The binder covers a patch of a Bacteroidota thiol-disulfide isomerase made of a lysine-rich loop, the helix after it, and a further loop. The binder itself is a 70-residue minibinder with two helices joined by an acidic loop. All structures and binding effects here are computed predictions, not measurements.

Target sequence: MKLLSIFFLSFFLSGNTWVLDINQAESVAKENHKYILINFSGSDWCGPCIRTHKEIFEKEAFENYADKNLVLVRADFPRLKKNQLPTEQLKKNNELAVKYNPEGDFPLTVLTDEDGKVIKEWKGFPNCSSEDFVKQVTDAIR

Starting binder, the first lead: RIILIILIFLDEYLDRELSRIIEQMVEIRNERNNDEEDEEEEEEIIEQQELFFYYARMRRRIRRLIRILA

The two are predicted to dock like this:
């Protein structure tokens, strides 16, 4: 049981972690010399947001690239009462939107350097494969 | 110079309005209600989110003008 639990835990740790705090993300990015990818999503109303996660972010090509090169930040804006976030998280997500998503695009994906300077934005579903999205990220960084 | 002062006051006003809208969304979700009131509250959440981004867009444009004129 203990050996199986350790193996099972290692399996779950192989996936990507989405950070919910931009200050934490910047600290991790600076320490590890990574870029930051911020995604603004409406998890319970935004079909293209759900599609972006399923077709791009949850694919192996993106997950492998992101694990090595990116700190991933999620800013969710749910509309159903049952899905509402803790007060602190709601405030953080709205404050982040003032800086990076003032137009209110959903989904919006923003690539920044470790200091939070915007390199590239994707408005809406990127209309590409996960592999092509990774290429667009690597091209924007170069 | 006079335009820049007006823009700075507008920036401060919009910052306060964004904060008020955030607090309004917090208050809406904290109410305990039946299912019919939940639908009304969800519509109010949508309205507040839309108002939030309306002011956020306006503030970004004001801050861009401030940078140009400063």
């Amino acid at each position: 049981m203990k050996l199986l639990s350790i193996f099972f835990l290692s399996f779950f740790l192989s996936g990507n972690t989405w950070v919910l705090d931009i200050n934490q993300a910047e600290s991790v990015a600076k320490e590890n010399h990574k870029y930051i990818l911020i995604n603004f999503s409406g998890s319970d109303w935004c079909g293209p947001c759900i599609r972006t996660h399923k077709e791009i972010f949850e694919k192996e090509a993106f997950e492998n690239y992101a694990d090595k090169n990116l700190v991933l930040v999620r800013a969710d804006f749910p509309r159903l009462k049952k899905n509402q976030l803790p007060t602190e998280q709601l405030k953080k997500n709205n404050e982040l939107a003032v800086k990076y998503n003032p137009e209110g695009d959903f989904p919006l994906t923003v690539l920044t350097d470790e200091d939070g300077k915007v390199i590239k934005e994707w408005k809406g579903f990127p209309n590409c494969s996960s592999e092509d999205f990774v290429k667009q990220v690597t091209d924007a960084i170069r | 110079r006079i335009i820049l002062i007006i823009l700075i006051f507008l920036d401060e006003y919009l910052d306060r309005e964004l904060s008020r809208i955030i607090e309004q969304m917090v208050e809406i979700r904290n109410e305990r209600n039946n299912d019919e009131e939940d639908e009304e509250e969800e519509e109010e959440i949508i309205e507040q989110q839309e108002l939030f981004f309306y002011y956020a867009r306006m503030r970004r444009r004001i801050r861009r003008l401030i940078r140009i004129l400063a």

All mutations are in the binder. Residues mentioned with numbers of 77 or higher belong to the target, and the rest to the binder.

Q: How does Leu18Phe + Val26Ile + Phe52Asp + Phe53Ile stack up against the current lead on predicted binding?

A: Far behind it, with no reliable binding arrangement. In the lead's second helix, Phe52 rests on the target's Asn94 and Val98, and Phe53 nestles among Phe77, Ala97, Gly104 and Phe106. Removing both rings and putting a charge on this largely nonpolar surface is a likely cause, though the first-helix mutations at 18 and 26 may contribute.

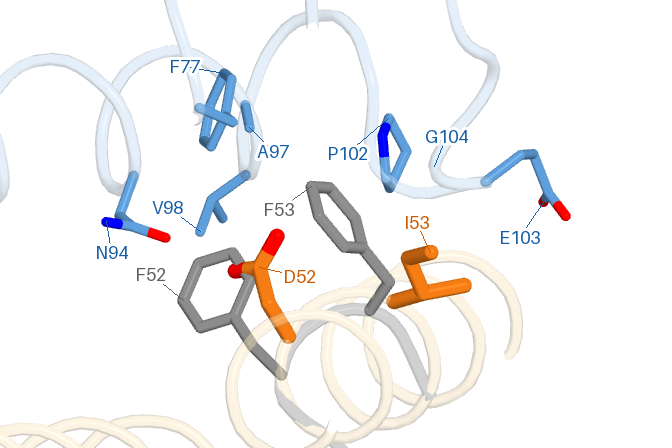
Phe53Ile and Phe52Asp laid onto the lead's pose near the target's Phe77, Asn94 and Val98, with old side chains gray, new ones orange and target residues blue. Each close-up shows one of several predicted models, with close polar atoms joined by dashes; the discussion ignores those that don't recur across predictions.

Q: I need predicted binding at least as good as the current lead's. Does Met25Leu clear that bar?

A: Yes, and surpasses it. Met25, in the first helix, only grazes the target's Asn94, whereas leucine settles against Leu90. Val26 also reaches Lys91, although Arg57 loses a backbone hydrogen bond to Pro102. The branched side chain probably makes a snugger hydrophobic fit. This variant becomes the lead.

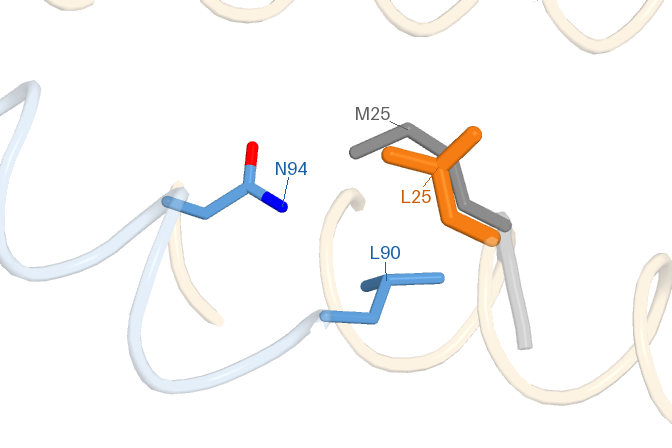
Met25Leu beside the target's Leu90 and Asn94.

Q: Relative to the current lead, would Arg32Asn be expected to raise or lower binding?

A: Neither, most likely. Arg32, late in the first helix, has no lasting contact, and asparagine merely brushes the target's Lys81. Little is lost or gained, and Arg32 stays.

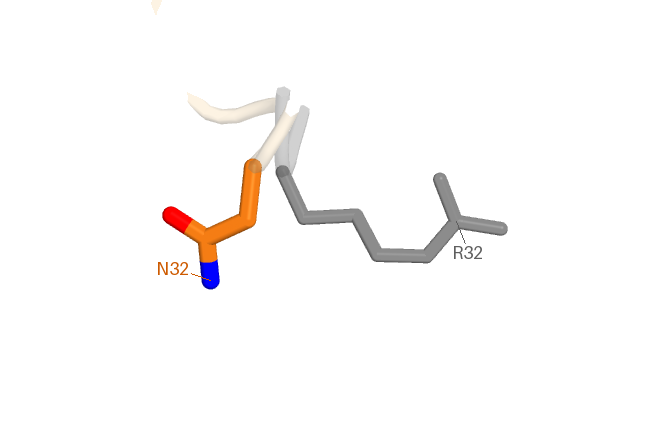
Arg32Asn, with no target residue close enough to be drawn.

Q: Assess whether Asn30Lys + Asn33Glu + Ile68Leu damages predicted binding.

A: It does; binding suffers. Position 30 loses a faint touch on the target's Thr87, position 33 still only skims Lys81, and position 68 stays out of contact. Arg32 and Glu41 even gain contacts with Lys81, so the contacts do not explain the decline.

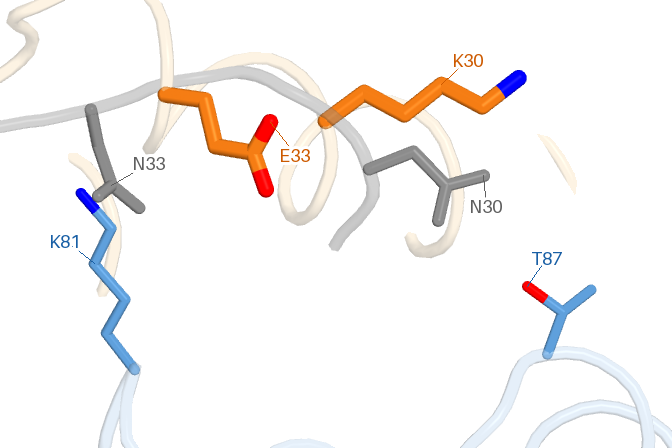
Asn33Glu and Asn30Lys with the target's Lys81 and Thr87.

Q: How does Asp38Gln compare with the current lead on predicted binding?

A: Roughly level. Either side chain lies against the target's Lys81, suggesting that this loop position does not need its negative charge. The lead is unchanged.

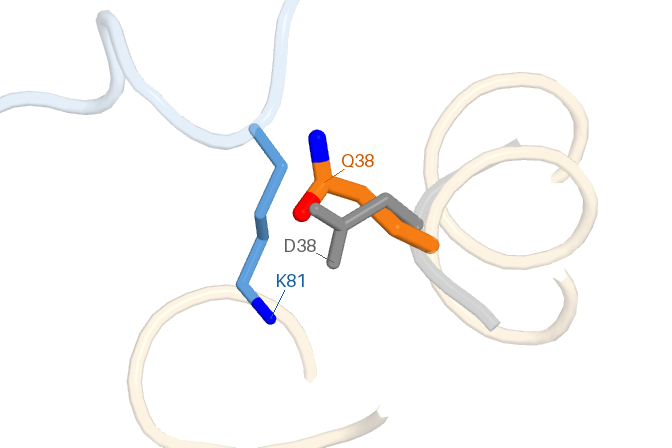
Asp38Gln next to the target's Lys81.

Q: I need a binder that at least equals the current lead. Is Phe52Tyr predicted to do so?

A: No, it falls far short, and the binder has no dependable placement. The only addition is a hydroxyl on the ring that lay against the target's Asn94 and Val98. The site may lack room for it, or a hydrogen-bond partner to offset burying it.

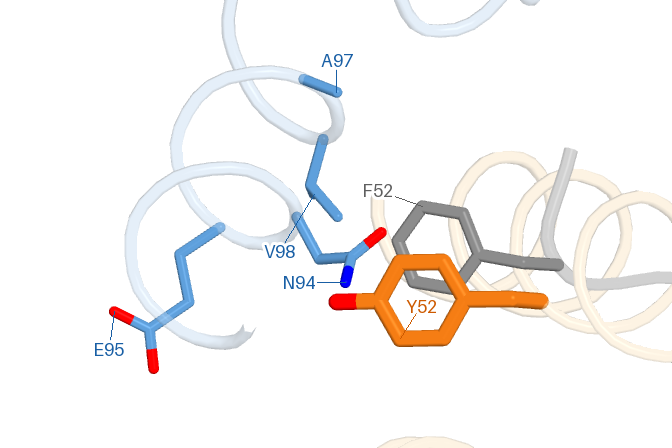
Phe52Tyr with the target's Asn94, Glu95, Ala97 and Val98.

Q: Would Glu31Thr + Glu42Tyr + Phe52His + Arg57Asn be expected to raise or lower binding against the current lead?

A: Lower it sharply, leaving no credible pose. In the lead, Glu31 and Glu42 hydrogen-bond to the target's Lys81, and Arg57 to the backbone of Glu103. A more polar ring at 52 is a suspect, given the tyrosine result, but all four mutations alter interface residues.

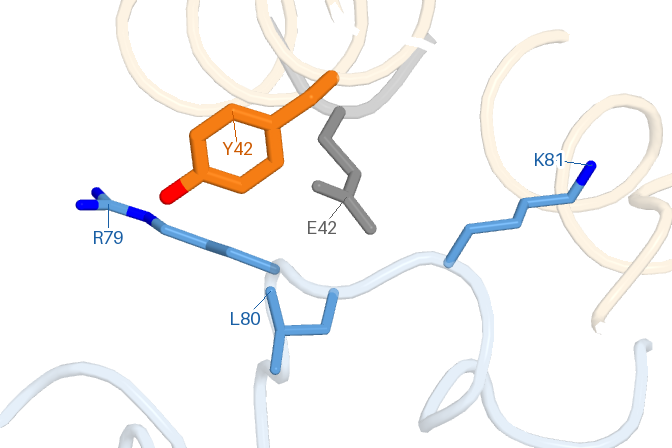
Glu42Tyr laid onto the lead's pose near the target's Arg79, Leu80 and Lys81.

Q: Assess whether Glu42His harms modelled binding.

A: It does. Glu42, in the loop, lies against the target's Leu80 and Lys81 and hydrogen-bonds to the Lys81 backbone, while histidine only grazes Arg79 and Lys81. Gln49 also trades its bonds to Pro78 and Arg79 for one to Asn94. The ring seems poorly shaped to hold this stretch of backbone.

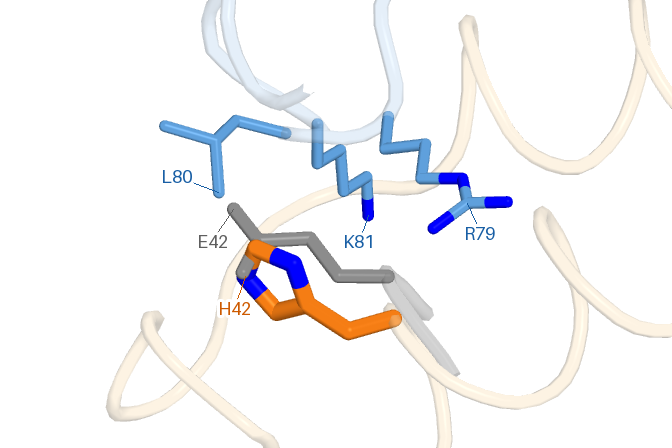
Glu42His beside the target's Arg79, Leu80 and Lys81.

Q: Where does Ala56Val stand against the current lead on predicted binding?

A: Behind it. Ala56, in the second helix, sits against the target's Pro102. Valine keeps that contact and adds Val98, but Val26 loses touch with Lys91. The extra bulk may nudge the binder out of its close fit, and valine is also less suited to a helix.

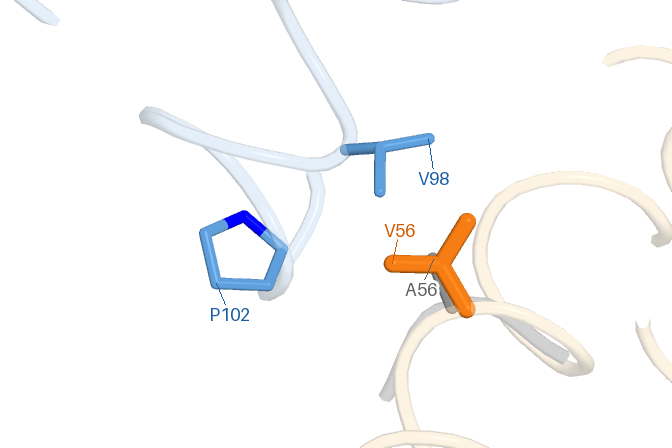
Ala56Val with the target's Val98 and Pro102.

Q: I need at least the current lead's predicted binding. Does Leu18Phe + Glu23Arg + Asp38Glu deliver it?

A: No, it falls short. Phe18 leans more fully on the target's Val98, and Glu38 stays against Lys81. However, Arg23 gives up the salt bridge to Lys91, and Ile22, Val26 and Arg57 each lose a contact. Reversing the charge near a lysine is a plausible cause, though it is not tested alone.

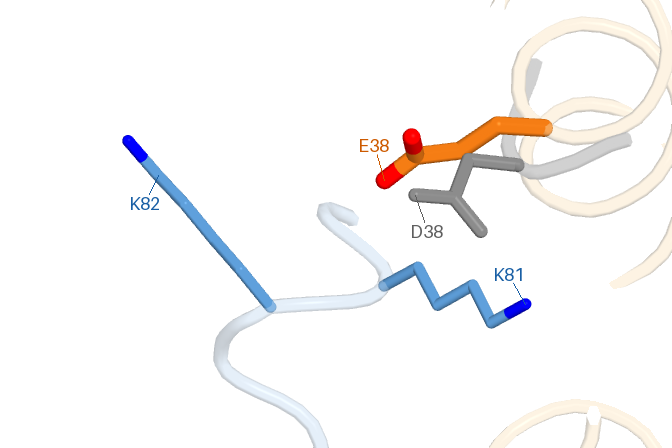
Asp38Glu near the target's Lys81 and Lys82.

Q: Relative to the current lead, is Leu25Gln + Val26Glu + Glu42Asp expected to raise or lower binding?

A: Lower it greatly; no convincing complex forms in the model. Leu25 and Val26 give the first helix its nonpolar contacts with the target's Leu90, Thr87 and Lys91, and polar replacements probably weaken them. The shorter Asp42 may also struggle to reach the Lys81 backbone.

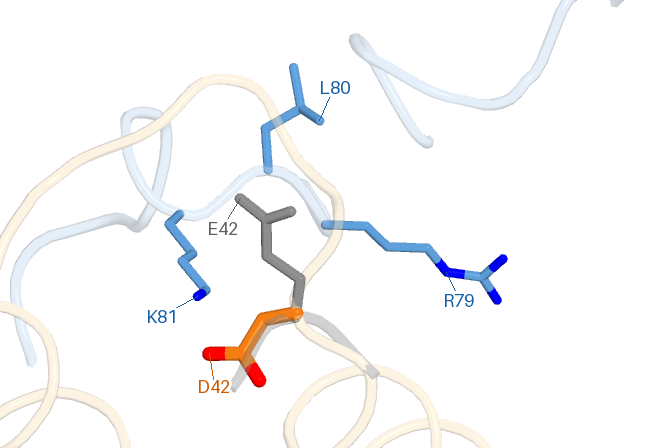
Glu42Asp with the target's Arg79, Leu80 and Lys81.

Q: Assess whether Phe53Met damages predicted binding.

A: It does, severely, and the binder's position becomes uncertain. Methionine is hydrophobic, but it is flexible and lacks a flat face. The pocket formed by the target's Phe77, Ala97, Gly104 and Phe106 appears to need the aromatic ring, which also fits the earlier variant carrying isoleucine here.

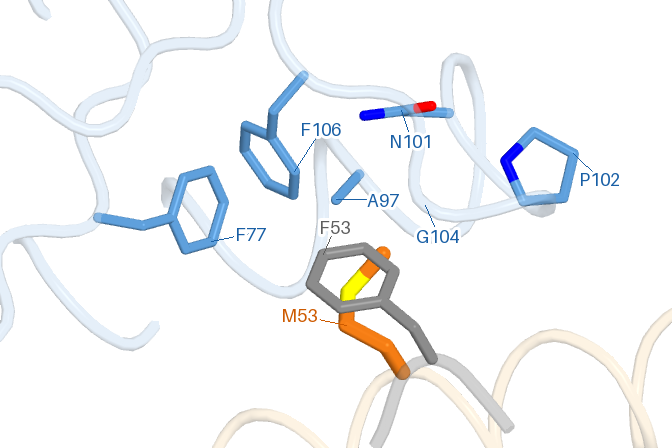
Phe53Met among the target's Phe77, Ala97, Gly104 and Phe106.

Q: How does Leu25Phe + Asp38Asn + Arg57Gln + Arg59Gly stack up against the current lead in the prediction?

A: Far behind, without a trustworthy pose. Phe25 could crowd the target's Leu90, and Gln57 removes a positive charge beside Glu103. Arg59 hardly meets Val98, but glycine could loosen the second helix. Asn38 looks milder, since glutamine is tolerated there, yet the effects cannot be separated.

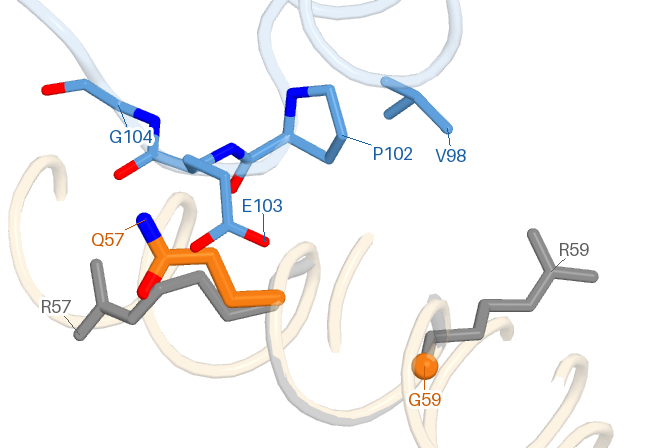
Arg57Gln and Arg59Gly laid onto the lead's pose near the target's Val98, Pro102 and Glu103.

Q: I need a binder no weaker than the current lead. Is Ala56Trp expected to clear that bar?

A: No, it falls short. Where alanine meets only the target's Pro102, tryptophan reaches Phe77, Ala97, Asn101, Gly104 and Phe106 and hydrogen-bonds to the Asn101 backbone. The binder shifts, however, and despite some new contacts, Glu23, Leu25 and Val26 lose Lys91, Leu90 and Thr87, respectively. As with valine, added bulk here seems to cost contact along the first helix.

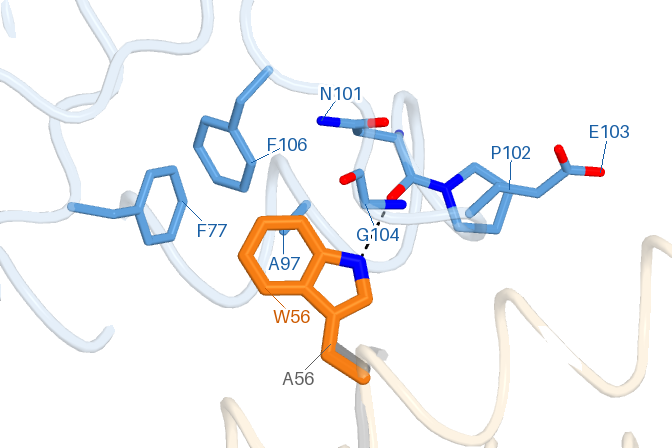
Ala56Trp with the target's Phe77, Asn101 and Phe106, the old binder laid onto the new pose.

Q: Would Glu31Asp + Asn33Leu + Ala56Gly + Arg59Phe be expected to raise or lower binding relative to the current lead?

A: Lower it by a wide margin, with no reliable pose. Glycine removes the methyl group that meets the target's Pro102 and tends to destabilize helices, which may matter most. Glu31 bonds to Lys81 through its backbone, and positions 33 and 59 are marginal contacts, but their mutations cannot be ruled out.

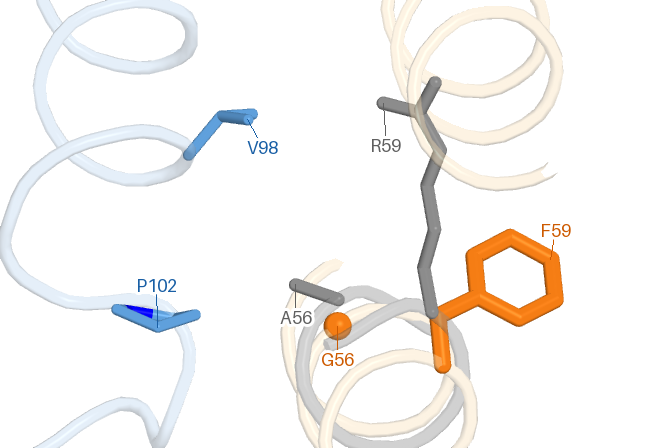
Ala56Gly and Arg59Phe near the target's Val98 and Pro102.

Q: Assess whether Glu17Gln + Val26Ile + Arg60His hurts predicted binding.

A: It doesn't; binding improves, and all three mutations enter the lead. Position 17 stays out of contact, Ile26 keeps the target's Thr87 but not Lys91, and His60 keeps Pro102 without arginine's salt bridge to Glu103. The Glu23 bridge to Lys91 also goes, while Arg57 regains its backbone hydrogen bond to Pro102. That bond may help, but the contacts do not clearly explain the gain.

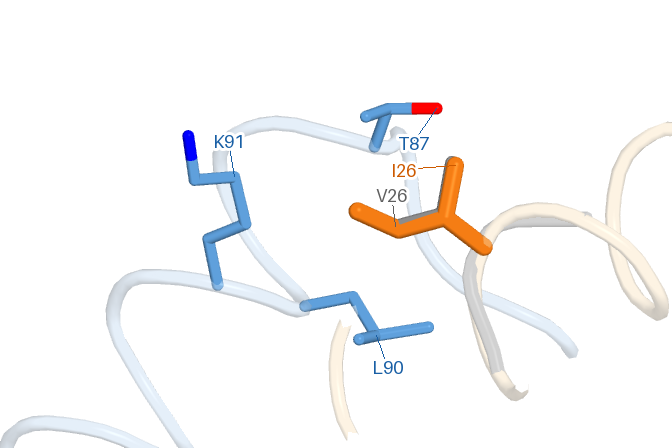
Val26Ile beside the target's Thr87, Leu90 and Lys91.

Q: How does Arg29Val + Asp38Gln + Glu42Ser measure up to the current lead on predicted binding?

A: Roughly level, so the lead stays. Arg29 spans the target's Gln84, Leu85 and Pro86 and hydrogen-bonds to the Leu85 backbone, whereas valine keeps only Gln84. In the loop, Gln38 and Ser42 form backbone-to-backbone hydrogen bonds with Lys82 and Arg79, respectively, while Glu31, Glu41 and position 42 lose their bonds to Lys81. The gains and losses appear to cancel.

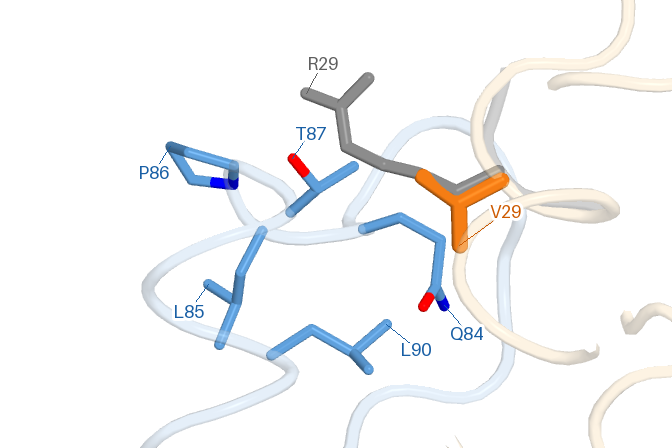
Arg29Val with the target's Gln84, Leu85, Pro86 and Thr87.

Q: I need to match or beat the current lead. Does Arg29Glu + Ile46Tyr + Phe52Ala manage that in the prediction?

A: No, it falls far short, with no dependable docking position. Alanine strips away the ring covering the target's Asn94 and Val98, a likely cause given this position's sensitivity. Reversing the charge near Gln84 and placing a larger residue against Arg79 could add to the damage.

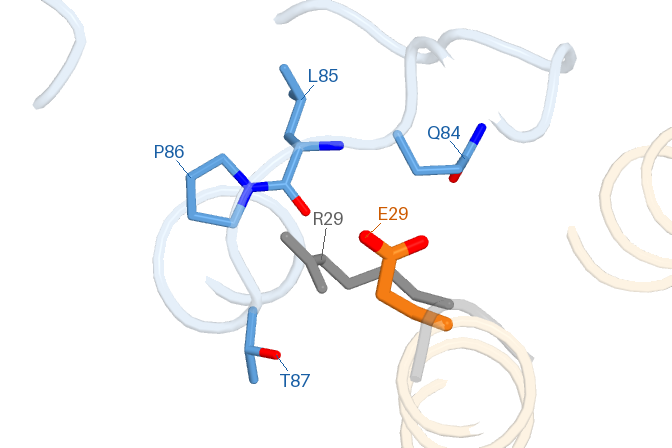
Arg29Glu laid onto the lead's pose near the target's Gln84, Leu85, Pro86 and Thr87.

Q: Relative to the current lead, would Arg29Val + Glu37Asp + Asp38Gln + Glu42Ser be expected to raise or lower binding?

A: Raise it, most likely, and this variant becomes the lead. Val29 rests on the target's Gln84 and Thr87, and Gln38 and Ser42 again pair with the Lys82 and Arg79 backbone. Glu31 and Glu41 again release Lys81, but now Glu40 bonds to its backbone and Glu39 forms a salt bridge with Lys82. Only Glu37Asp separates this from the earlier variant that drew level. Since Asp37 hardly touches Lys81, it probably acts by reshaping the loop.

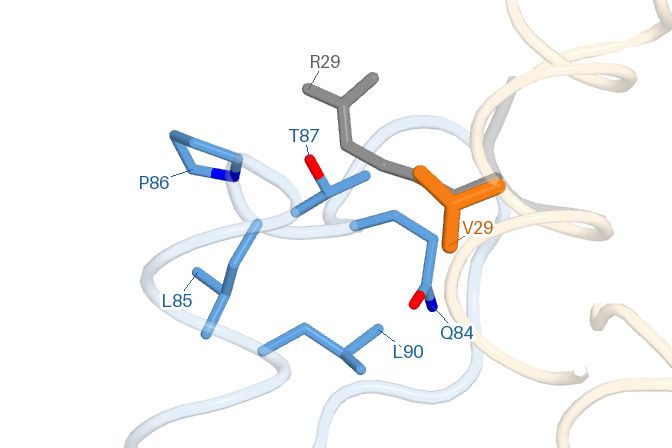
Arg29Val near the target's Gln84, Leu85, Pro86 and Thr87.

The best design overall carries Glu17Gln + Met25Leu + Val26Ile + Arg29Val + Glu37Asp + Asp38Gln + Glu42Ser + Arg60His. It is predicted to bind far better than the start, with a confidently modelled interface.

Its sequence: RIILIILIFLDEYLDRQLSRIIEQLIEIVNERNNDEDQEEESEEIIEQQELFFYYARMRHRIRRLIRILA

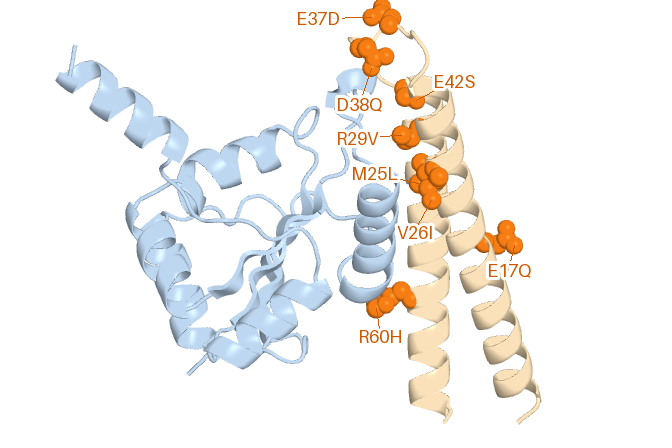
The whole final complex, with the target pale blue, the binder pale orange and side chains that differ from the start as orange spheres.

On the binder's second helix, the predictions favor phenylalanine at 52, against the target's Asn94 and Val98, and at 53, in the pocket by Phe77 and Phe106. A small alanine suits 56 beside Pro102, and the best design keeps Arg57 and Arg61 facing Glu103. On the first helix, they favor aliphatic side chains at 22, 25 and 26 along the target's Thr87, Leu90, Lys91 and Asn94, with the clearest evidence for leucine at 25.

For the binder's loop, they favor backbone pairing with the target's Arg79, Lys81 and Lys82, supported by glutamates at 39 and 40. This arrangement comes with Asp37, Gln38 and Ser42 together.

The predictions argue against replacing either phenylalanine, even conservatively, enlarging 56, or putting histidine at 42. On weaker evidence from combined mutations, they also disfavor polar residues at 25 and 26 and glycine in the second helix.